Biochemist: How can a small protein grip a surface where nonpolar side chains sit among charges and exposed backbone? The target is shikimate kinase from an unclassified Candidatus Gracilibacteria bacterium: MNPFVLENHENIVLIGMPGSGKSSIGKRLHNMTKLPLLDIDDHIEYSTKKKVSDIIQEIGEDAFLDLESEIVQSIKPQGMIISCSGSVPLRQEAMNHLRETGKSIYIDVPVSIIVARLHRMKADRIIGMNGKSPMTLEEVLAYRESFYEMSYDYRFSCTDNITADEKAIRFLDFCKMKIPDLIPKESKKEKLAA

The starting minibinder has 91 residues: DDEDDLKYKASRALYYKLMGEDIEKAASLYLSDDPEENKKILKAAEEEMEEYKELIEEVDEDSEEYKILKQYYDILKEAAELVKKKLEEDQ

Folding the sequences together gives this model.
């Protein structure tokens, strides 16, 4: 395993649709690099002492997005992986902060794959489907796409039918190639083999 | 996937300590009422520590990487010791 360092303590920020696999990619990236990982839903629940679903039920979707944005804007550059919920990009101020303190990577997965995954996951509390003018799943995904398109520094697209392990390997290679601040270090063992 | 999820749970103390939380509070956030889950988290934390130890051995002691990895290792070690103490008290 080669050590990795993020220069200037910038974070690697993962965004994407619910069901894009960003949480799994984030955990596997942690295991491959040992950079610390923060999941935004976990952080919200830690910060509020409440489940995200309970918060949304109590204050509504729009107020939840404002609260989520405020909590996200307190995240500091710490040289870590930030796995965002699918709703974080719906507030520009949150994404502006995350892009000032790190680099955002949009995990771009075809809508058909997202729809299939969300049906299997029984994802019944997606912001936009239960509000004042509820949207279909496809309408919510189309609405969100424009926010993701305005919110990334790098785009990782994977349309192949590959395993989660193989996807994470490709994602790490993408990061090493595209993100100059992710500096893989040659190990002492590899230096001696030369 | 389950191994990756357990390692994430074990490393949460690392994040919150880096954010300025007290180490006892950071470690306690990942304890549950299920002693078997807590044993799995402890085992995962010890595996994470060993991985950081291996990385530390691969870098120069004067490097910035060494300082960062050593900090992560020390935090996880203290968190794991607190979890282990909790499990022993519950026996």
């Amino acid at each position: 395993m080669n050590p990795f360092v993020l220069e200037n303590h910038e974070n690697i920020v993962l965004i994407g649709m619910p069901g894009s696999g960003k949480s799994s990619i984030g955990k596997r990236l942690h295991n491959m690099t040992k950079l610390p990982l923060l999941d935004i839903d976990d952080h919200i629940e830690y910060s509020t002492k409440k489940k995200v679903s309970d918060i949304i039920q109590e204050i509504g979707e729009d107020a939840f997005l404002d609260l989520e944005s405020e909590i996200v804007q307190s995240i500091k550059p710490q040289g870590m992986i930030i796995s965002c919920s699918g709703s974080v990009p719906l507030r520009q101020e949150a994404m502006n902060h995350l892009r000032e303190t790190g680099k955002s990577i949009y995990i771009d997965v075809p809508v058909s794959i997202i729809v299939a995954r969300l049906h299997r996951m029984k994802a019944d509390r997606i912001i936009g489907m239960n509000g004042k003018s509820p949207m279909t799943l496809e309408e919510v995904l189309a609405y969100r796409e424009s926010f993701y398109e305005m919110s990334y520094d790098y785009r990782f697209s994977c349309t192949d039918n590959i395993t989660a392990d193989e996807k994470a390997i490709r994602f790490l290679d993408f990061c090493k190639m595209k993100i100059p601040d992710l500096i893989p270090k040659e190990s002492k063992k590899e230096k001696l083999a030369a | 996937d389950d191994e990756d999820d357990l390692k994430y749970k074990a490393s949460r103390a690392l994040y919150y300590k880096l954010m300025g939380e007290d180490i006892e509070k950071a470690a306690s956030l990942y304890l549950s009422d299920d002693p078997e889950e807590n044993k799995k988290i402890l085992k995962a934390a010890e595996e994470e520590m060993e991985e950081y130890k291996e990385l530390i051995e691969e870098v120069d002691e004067d490097s910035e990487e060494y300082k960062i990895l050593k900090q992560y290792y020390d935090i996880l070690k203290e968190a794991a010791e607190l979890v282990k103490k909790k499990l022993e008290e519950d026996q």

Structural biologist: It has to cover the nonpolar patches while finding partners for the polar groups it takes away from water. All structures and outcomes here are computed, not measured.

Biochemist: The first variant changes the binder's Lys7 to Arg, Tyr15 to Arg and Leu29 to Phe. Is it predicted to bind less well than the start?

Structural biologist: In helix 1, Lys7 lies near target Lys34, and Tyr15 touches target Leu38, His43 and Met80. Leu29, in helix 2, meets target Tyr46. No, it is predicted to bind better, and becomes the template, the best design so far, on which further changes are made. Arg15 hydrogen-bonds to the target's Leu37 backbone, while Arg7 and Phe29 keep the same neighbours. That bond may help, though no change is isolated.

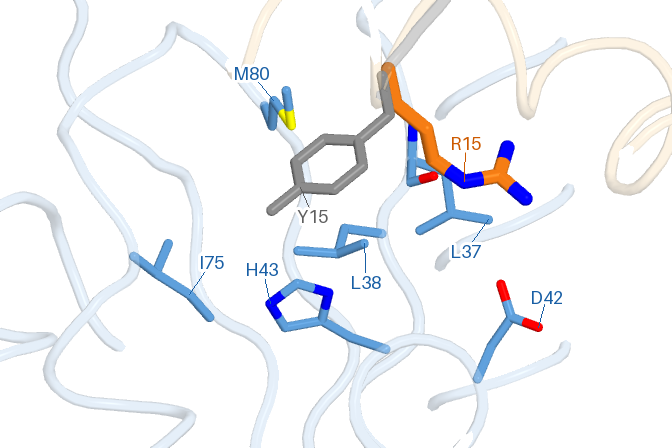
Binder Tyr15 (gray) to Arg (orange), with target Leu37, Leu38, His43 and Met80 in blue. Only one of the repeated predictions is pictured each time, with dashes for its possible hydrogen bonds; the text follows the consensus of the predictions, so the two can differ.

Biochemist: Are Phe29 to Leu, Glu65 to Ser and Gln71 to Ser favourable or unfavourable?

Structural biologist: Phe29 touches target Tyr46. In helix 4, Glu65 touches target Val5, and Gln71 has no steady partner. Unfavourable, by prediction. Leu29 still meets Tyr46, Ser65 reaches target Pro184 and Lys185, and binder Leu55 loses target Met1 and Pro3. Removing the aromatic ring may contribute.

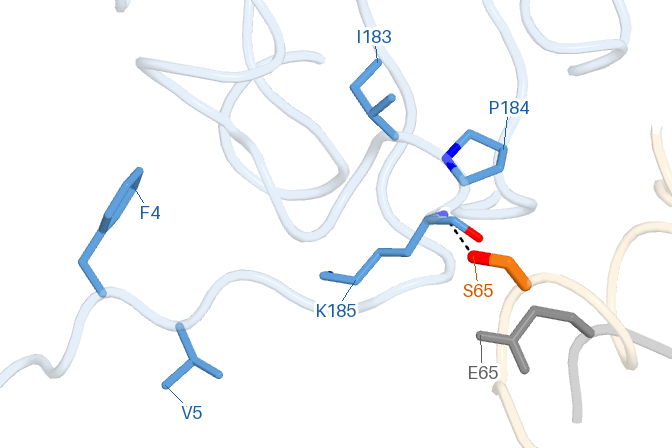
Glu65 to Ser, with target Val5, Pro184 and Lys185.

Biochemist: With Asp4 to Glu and Lys25 to Ala, is binding stronger or weaker?

Structural biologist: Asp4, in helix 1, contacts target Lys27, Arg28 and Asn31; Lys25, in helix 2, sits near target Lys49. Neither; predicted binding is about equal, so the template stays. Glu4 keeps the Arg28 salt bridge but loses the Asn31 hydrogen bond and approaches target Asp165. Ala25 removes a like-charge pairing, so the effects may cancel.

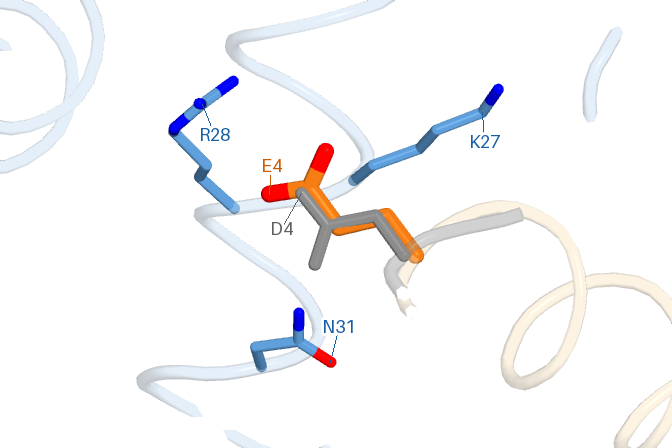
Asp4 to Glu, with target Lys27, Arg28 and Asn31.

Biochemist: Tell me what Leu18 to Phe, Glu21 to Arg and Glu58 to His do to affinity.

Structural biologist: Leu18, in helix 1, rests against target Pro36 and Met80. Loop residue Glu21 hydrogen-bonds to target Tyr46, and Glu58, in helix 3, touches target Lys189. They lower predicted affinity sharply. The binder cannot be placed reliably, so there are no new contacts to explain why.

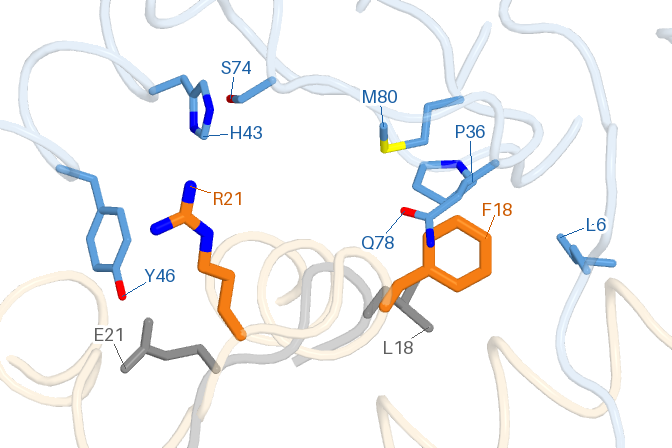
Leu18 to Phe and Glu21 to Arg, with target Pro36, Tyr46 and Met80.

Biochemist: What happens to binding with Glu21 to Trp and Tyr52 to Met?

Structural biologist: Glu21 bonds to target Tyr46, while Tyr52, in helix 3, lies against target Lys34 and hydrogen-bonds to its backbone. Binding is expected to fall steeply. Again the modelled complex is too uncertain to reveal a cause.

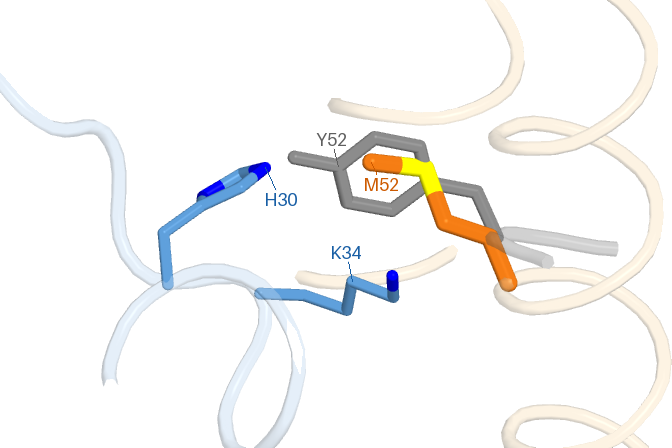
Tyr52 to Met, with target His30 and Lys34.

Biochemist: Does the variant with Arg12 to Phe and Ala79 to Gly bind less well than the template?

Structural biologist: Arg12, in helix 1, forms a salt bridge with target Asp42; Ala79, in helix 4, has no lasting target contact. No, it is predicted to bind better, and becomes the template. Neither new residue steadily touches the target, but helix 2 engages further: binder Ala26 meets target Tyr46, Phe29 reaches target Glu45, and Tyr30 hydrogen-bonds to Asp42. The benefit may therefore be indirect.

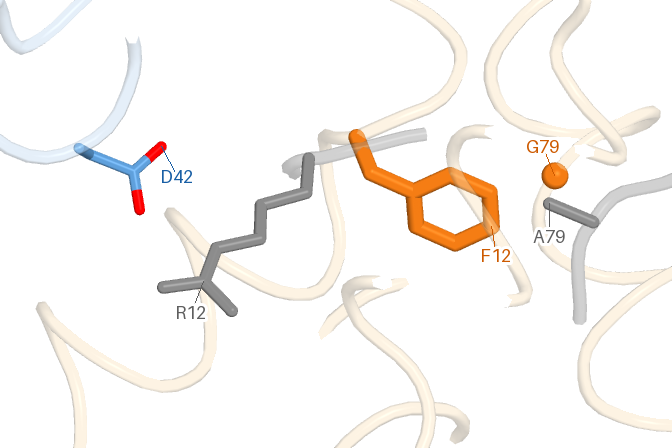
Arg12 to Phe and Ala79 to Gly, with target Asp42.

Biochemist: Are Glu58 to Asp, Glu64 to Ile and Ile68 to Val favourable or unfavourable?

Structural biologist: Glu58 now touches target Ser187. In helix 4, Glu64 meets target Leu6, and Ile68 grazes target Val5 and His9. Neither; the prediction looks neutral, and the template stays. Asp58 adds a backbone-to-backbone hydrogen bond with target Lys188, and Ile64 and Val68 both touch Leu6. These contacts apparently add little.

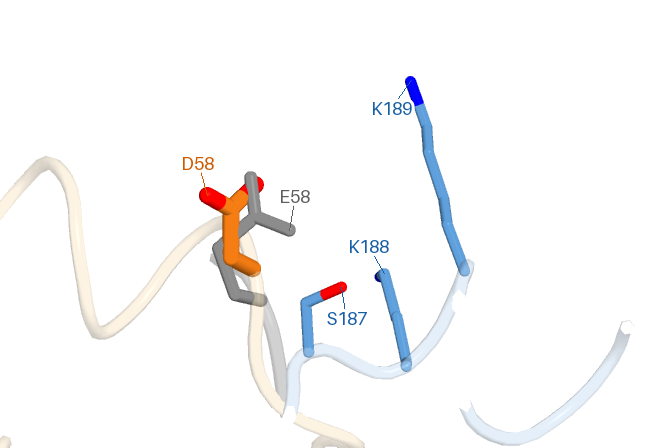
Glu58 to Asp, with target Ser187 and Lys188.

Biochemist: Tyr8 to Val, Arg15 to Phe and Tyr52 to Glu: stronger or weaker?

Structural biologist: Tyr8, in helix 1, nestles against target Leu37, Asp39 and Asp42, hydrogen-bonding to Asp42 and the Asp39 backbone. Arg15 touches target Leu37 and Leu38; Tyr52 holds target Lys34. Far weaker, by prediction. The binder shifts, Val8 lacks the tyrosine's bonds, Phe15 keeps only Leu37, and Glu52 hardly reaches Lys34. Losing the tyrosines' contacts is a plausible cause.

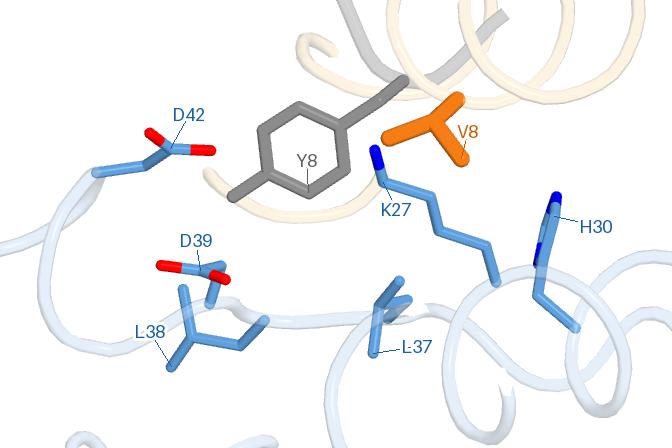
Tyr8 to Val, with target Leu37, Asp39 and Asp42.

Biochemist: What do Glu58 to Gln and Glu64 to Asp do to affinity?

Structural biologist: The glutamates touch target Ser187 and Leu6, respectively. Predicted affinity is essentially unchanged, and the template stays. Gln58 adds a backbone bond to target Lys188, while Asp64 lets go of Leu6, suggesting that neither contact is decisive.

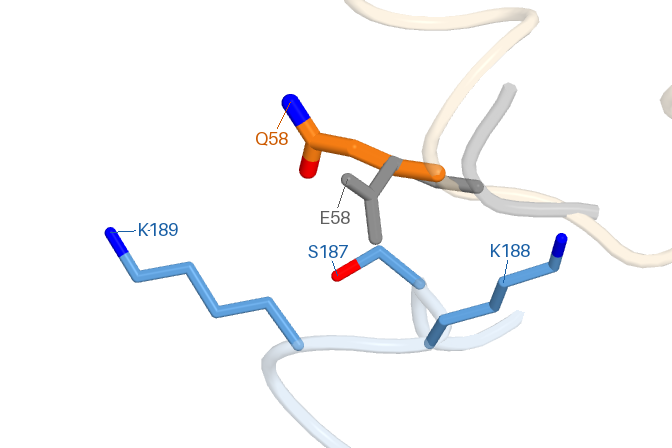
Glu58 to Gln, with target Ser187 and Lys188.

Biochemist: What happens with Arg7 to Glu and Tyr8 to Ile?

Structural biologist: Arg7 sits near the like charge of target Lys34, and Tyr8 bonds to target Asp39 and Asp42. Modelled binding drops greatly. The binder moves, and neither new residue holds the target. Isoleucine cannot supply tyrosine's hydrogen bonds, which probably matters, though the charge reversal may contribute.

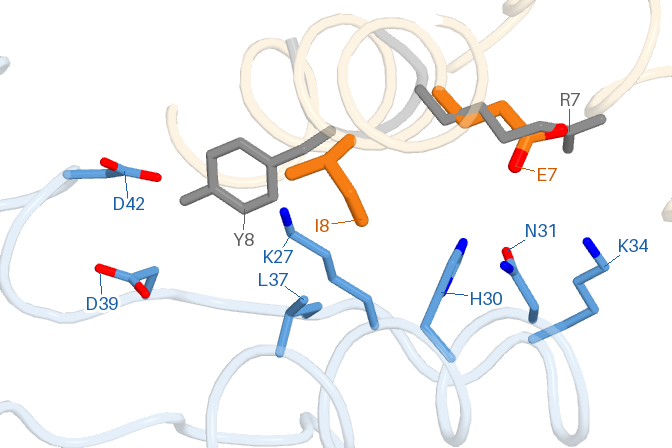
Arg7 to Glu and Tyr8 to Ile, with target Lys34, Asp39 and Asp42.

Biochemist: Does the variant with Tyr8 to Trp and Glu64 to His bind less well?

Structural biologist: Tyr8 has those same aspartate partners, and Glu64 touches target Leu6. Yes, far less well in the prediction. Trp8 bonds to the target's Leu37 backbone instead, and His64 bonds to target Glu7. A larger ring seemingly cannot substitute for tyrosine's hydroxyl.

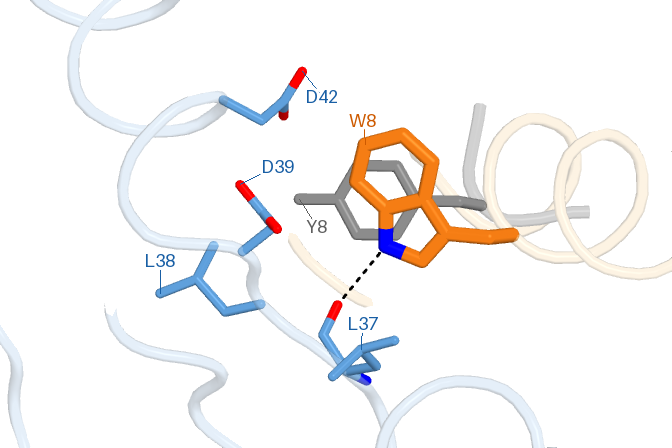
Tyr8 to Trp, with target Leu37, Asp39 and Asp42.

Biochemist: Are Tyr52 to Phe and Tyr72 to Phe favourable or unfavourable?

Structural biologist: Tyr52 bonds to the target's Lys34 backbone; Tyr72, in helix 4, covers target Pro36. Neither; they compute as neutral, and the template stays. Phe52 loses the bond but still touches Lys34, and Phe72 touches Pro36 and target Leu6. Here the rings seem to matter more than the hydroxyls.

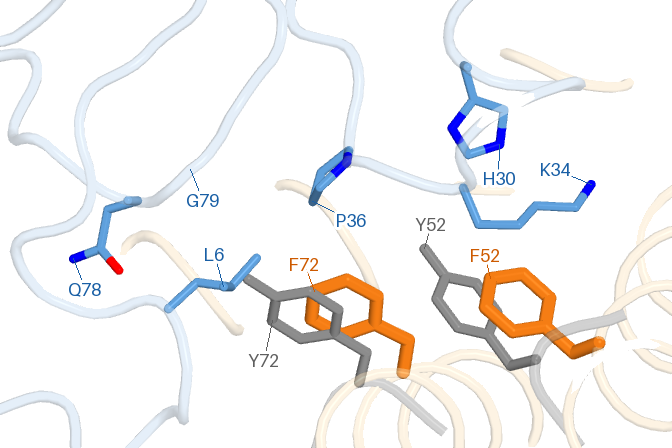
Tyr52 to Phe and Tyr72 to Phe, with target Leu6, Lys34 and Pro36.

Biochemist: Ala26 to Gly and Glu58 to Gln: stronger or weaker?

Structural biologist: Ala26 rests on target Tyr46, and Glu58 on target Ser187. Predicted binding is weaker. Gln58 keeps its partner, but Gly26 only brushes Tyr46, and binder Tyr16 loses target His43. Since Gln58 is tolerated in an earlier variant, glycine is the likelier cause, perhaps through lost packing or a looser helix.

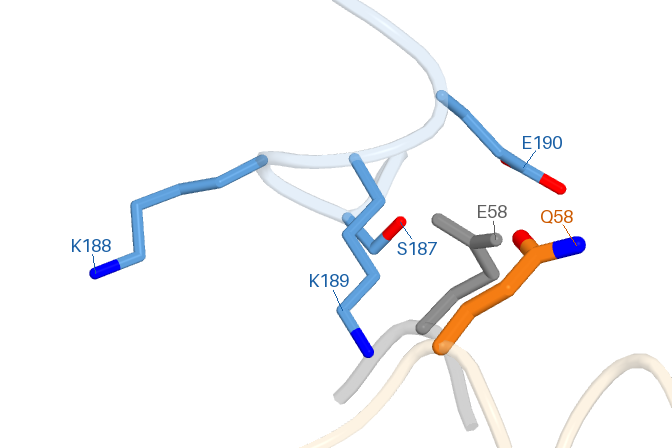
Glu58 to Gln, with target Ser187 through Glu190.

Biochemist: Tell me what Met19 to Ile, Glu48 to Ile and Asp60 to Glu do to affinity.

Structural biologist: Met19, in helix 1, reaches target Leu38, His43 and Ile75. Glu48, in helix 3, hydrogen-bonds to target His30 and pairs with target Lys34. Loop residue Asp60 has no steady partner. They lower predicted affinity greatly. Ile19 merely skims target His43 and Met80, while Ile48 and Glu60 make no lasting contact. Losing either methionine's reach or the salt bridge could explain it.

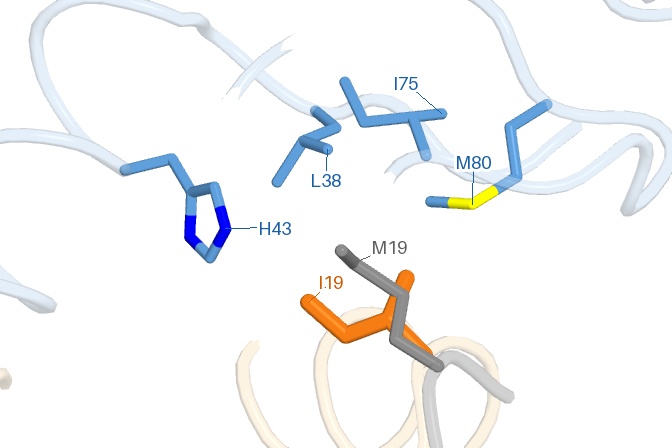
Met19 to Ile, with target Leu38, His43, Ile75 and Met80.

Biochemist: What happens with Tyr8 to Trp and Glu54 to Trp?

Structural biologist: Tyr8 bonds to target Asp39 and Asp42; Glu54, in helix 3, has no regular target contact. Binding is expected to go down. Trp54 touches target Met1, and Trp8 again trades the aspartate bonds for the target's Leu37 backbone. Every variant replacing Tyr8 fares worse, suggesting that its bonds matter, although each carries other changes.

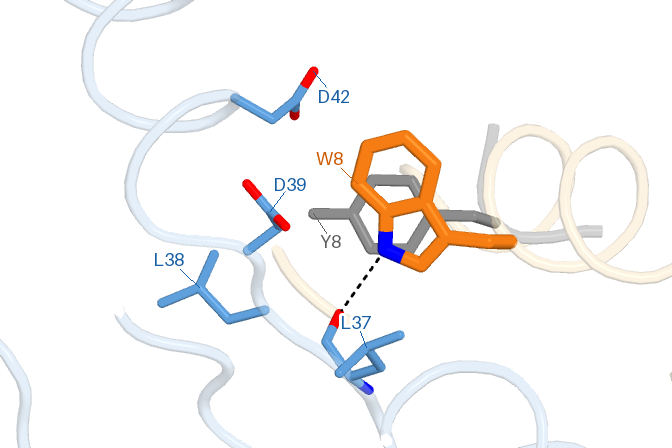
Tyr8 to Trp, with target Leu37, Leu38, Asp39 and Asp42.

Biochemist: Which design is best overall?

Structural biologist: The one combining Lys7 to Arg, Arg12 to Phe, Tyr15 to Arg, Leu29 to Phe and Ala79 to Gly. Its interface is confidently modelled, and it is predicted to bind far better than the start: DDEDDLRYKASFALRYKLMGEDIEKAASFYLSDDPEENKKILKAAEEEMEEYKELIEEVDEDSEEYKILKQYYDILKEGAELVKKKLEEDQ

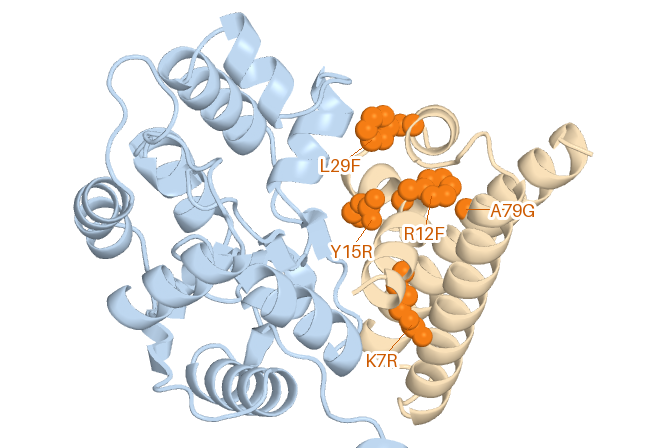
The final complex, target pale blue and binder pale orange, with side chains that differ from the start as orange spheres.

Biochemist: So what does this target want from a binder?

Structural biologist: The changes come in groups, so individual roles are inferred. In helix 1, the predictions favour Tyr8 bonding to target Asp39 and Asp42, with Arg15, Leu18 and flexible Met19 covering the patch around target Pro36 to Leu38. In helix 2, they favour small Ala26 and aromatic Phe29 against target Tyr46, with Tyr30 bonding to Asp42. In helix 3, they favour acidic Glu48 and an aromatic ring at position 52 beside target Lys34. Binder positions 58 and 64 tolerate several substitutions without gain. The predictions argue against replacing Tyr8, putting glycine at 26, or introducing isoleucine at both 19 and 48. Binder Glu21 also deserves caution, since both variants that alter it lose a reliable predicted complex.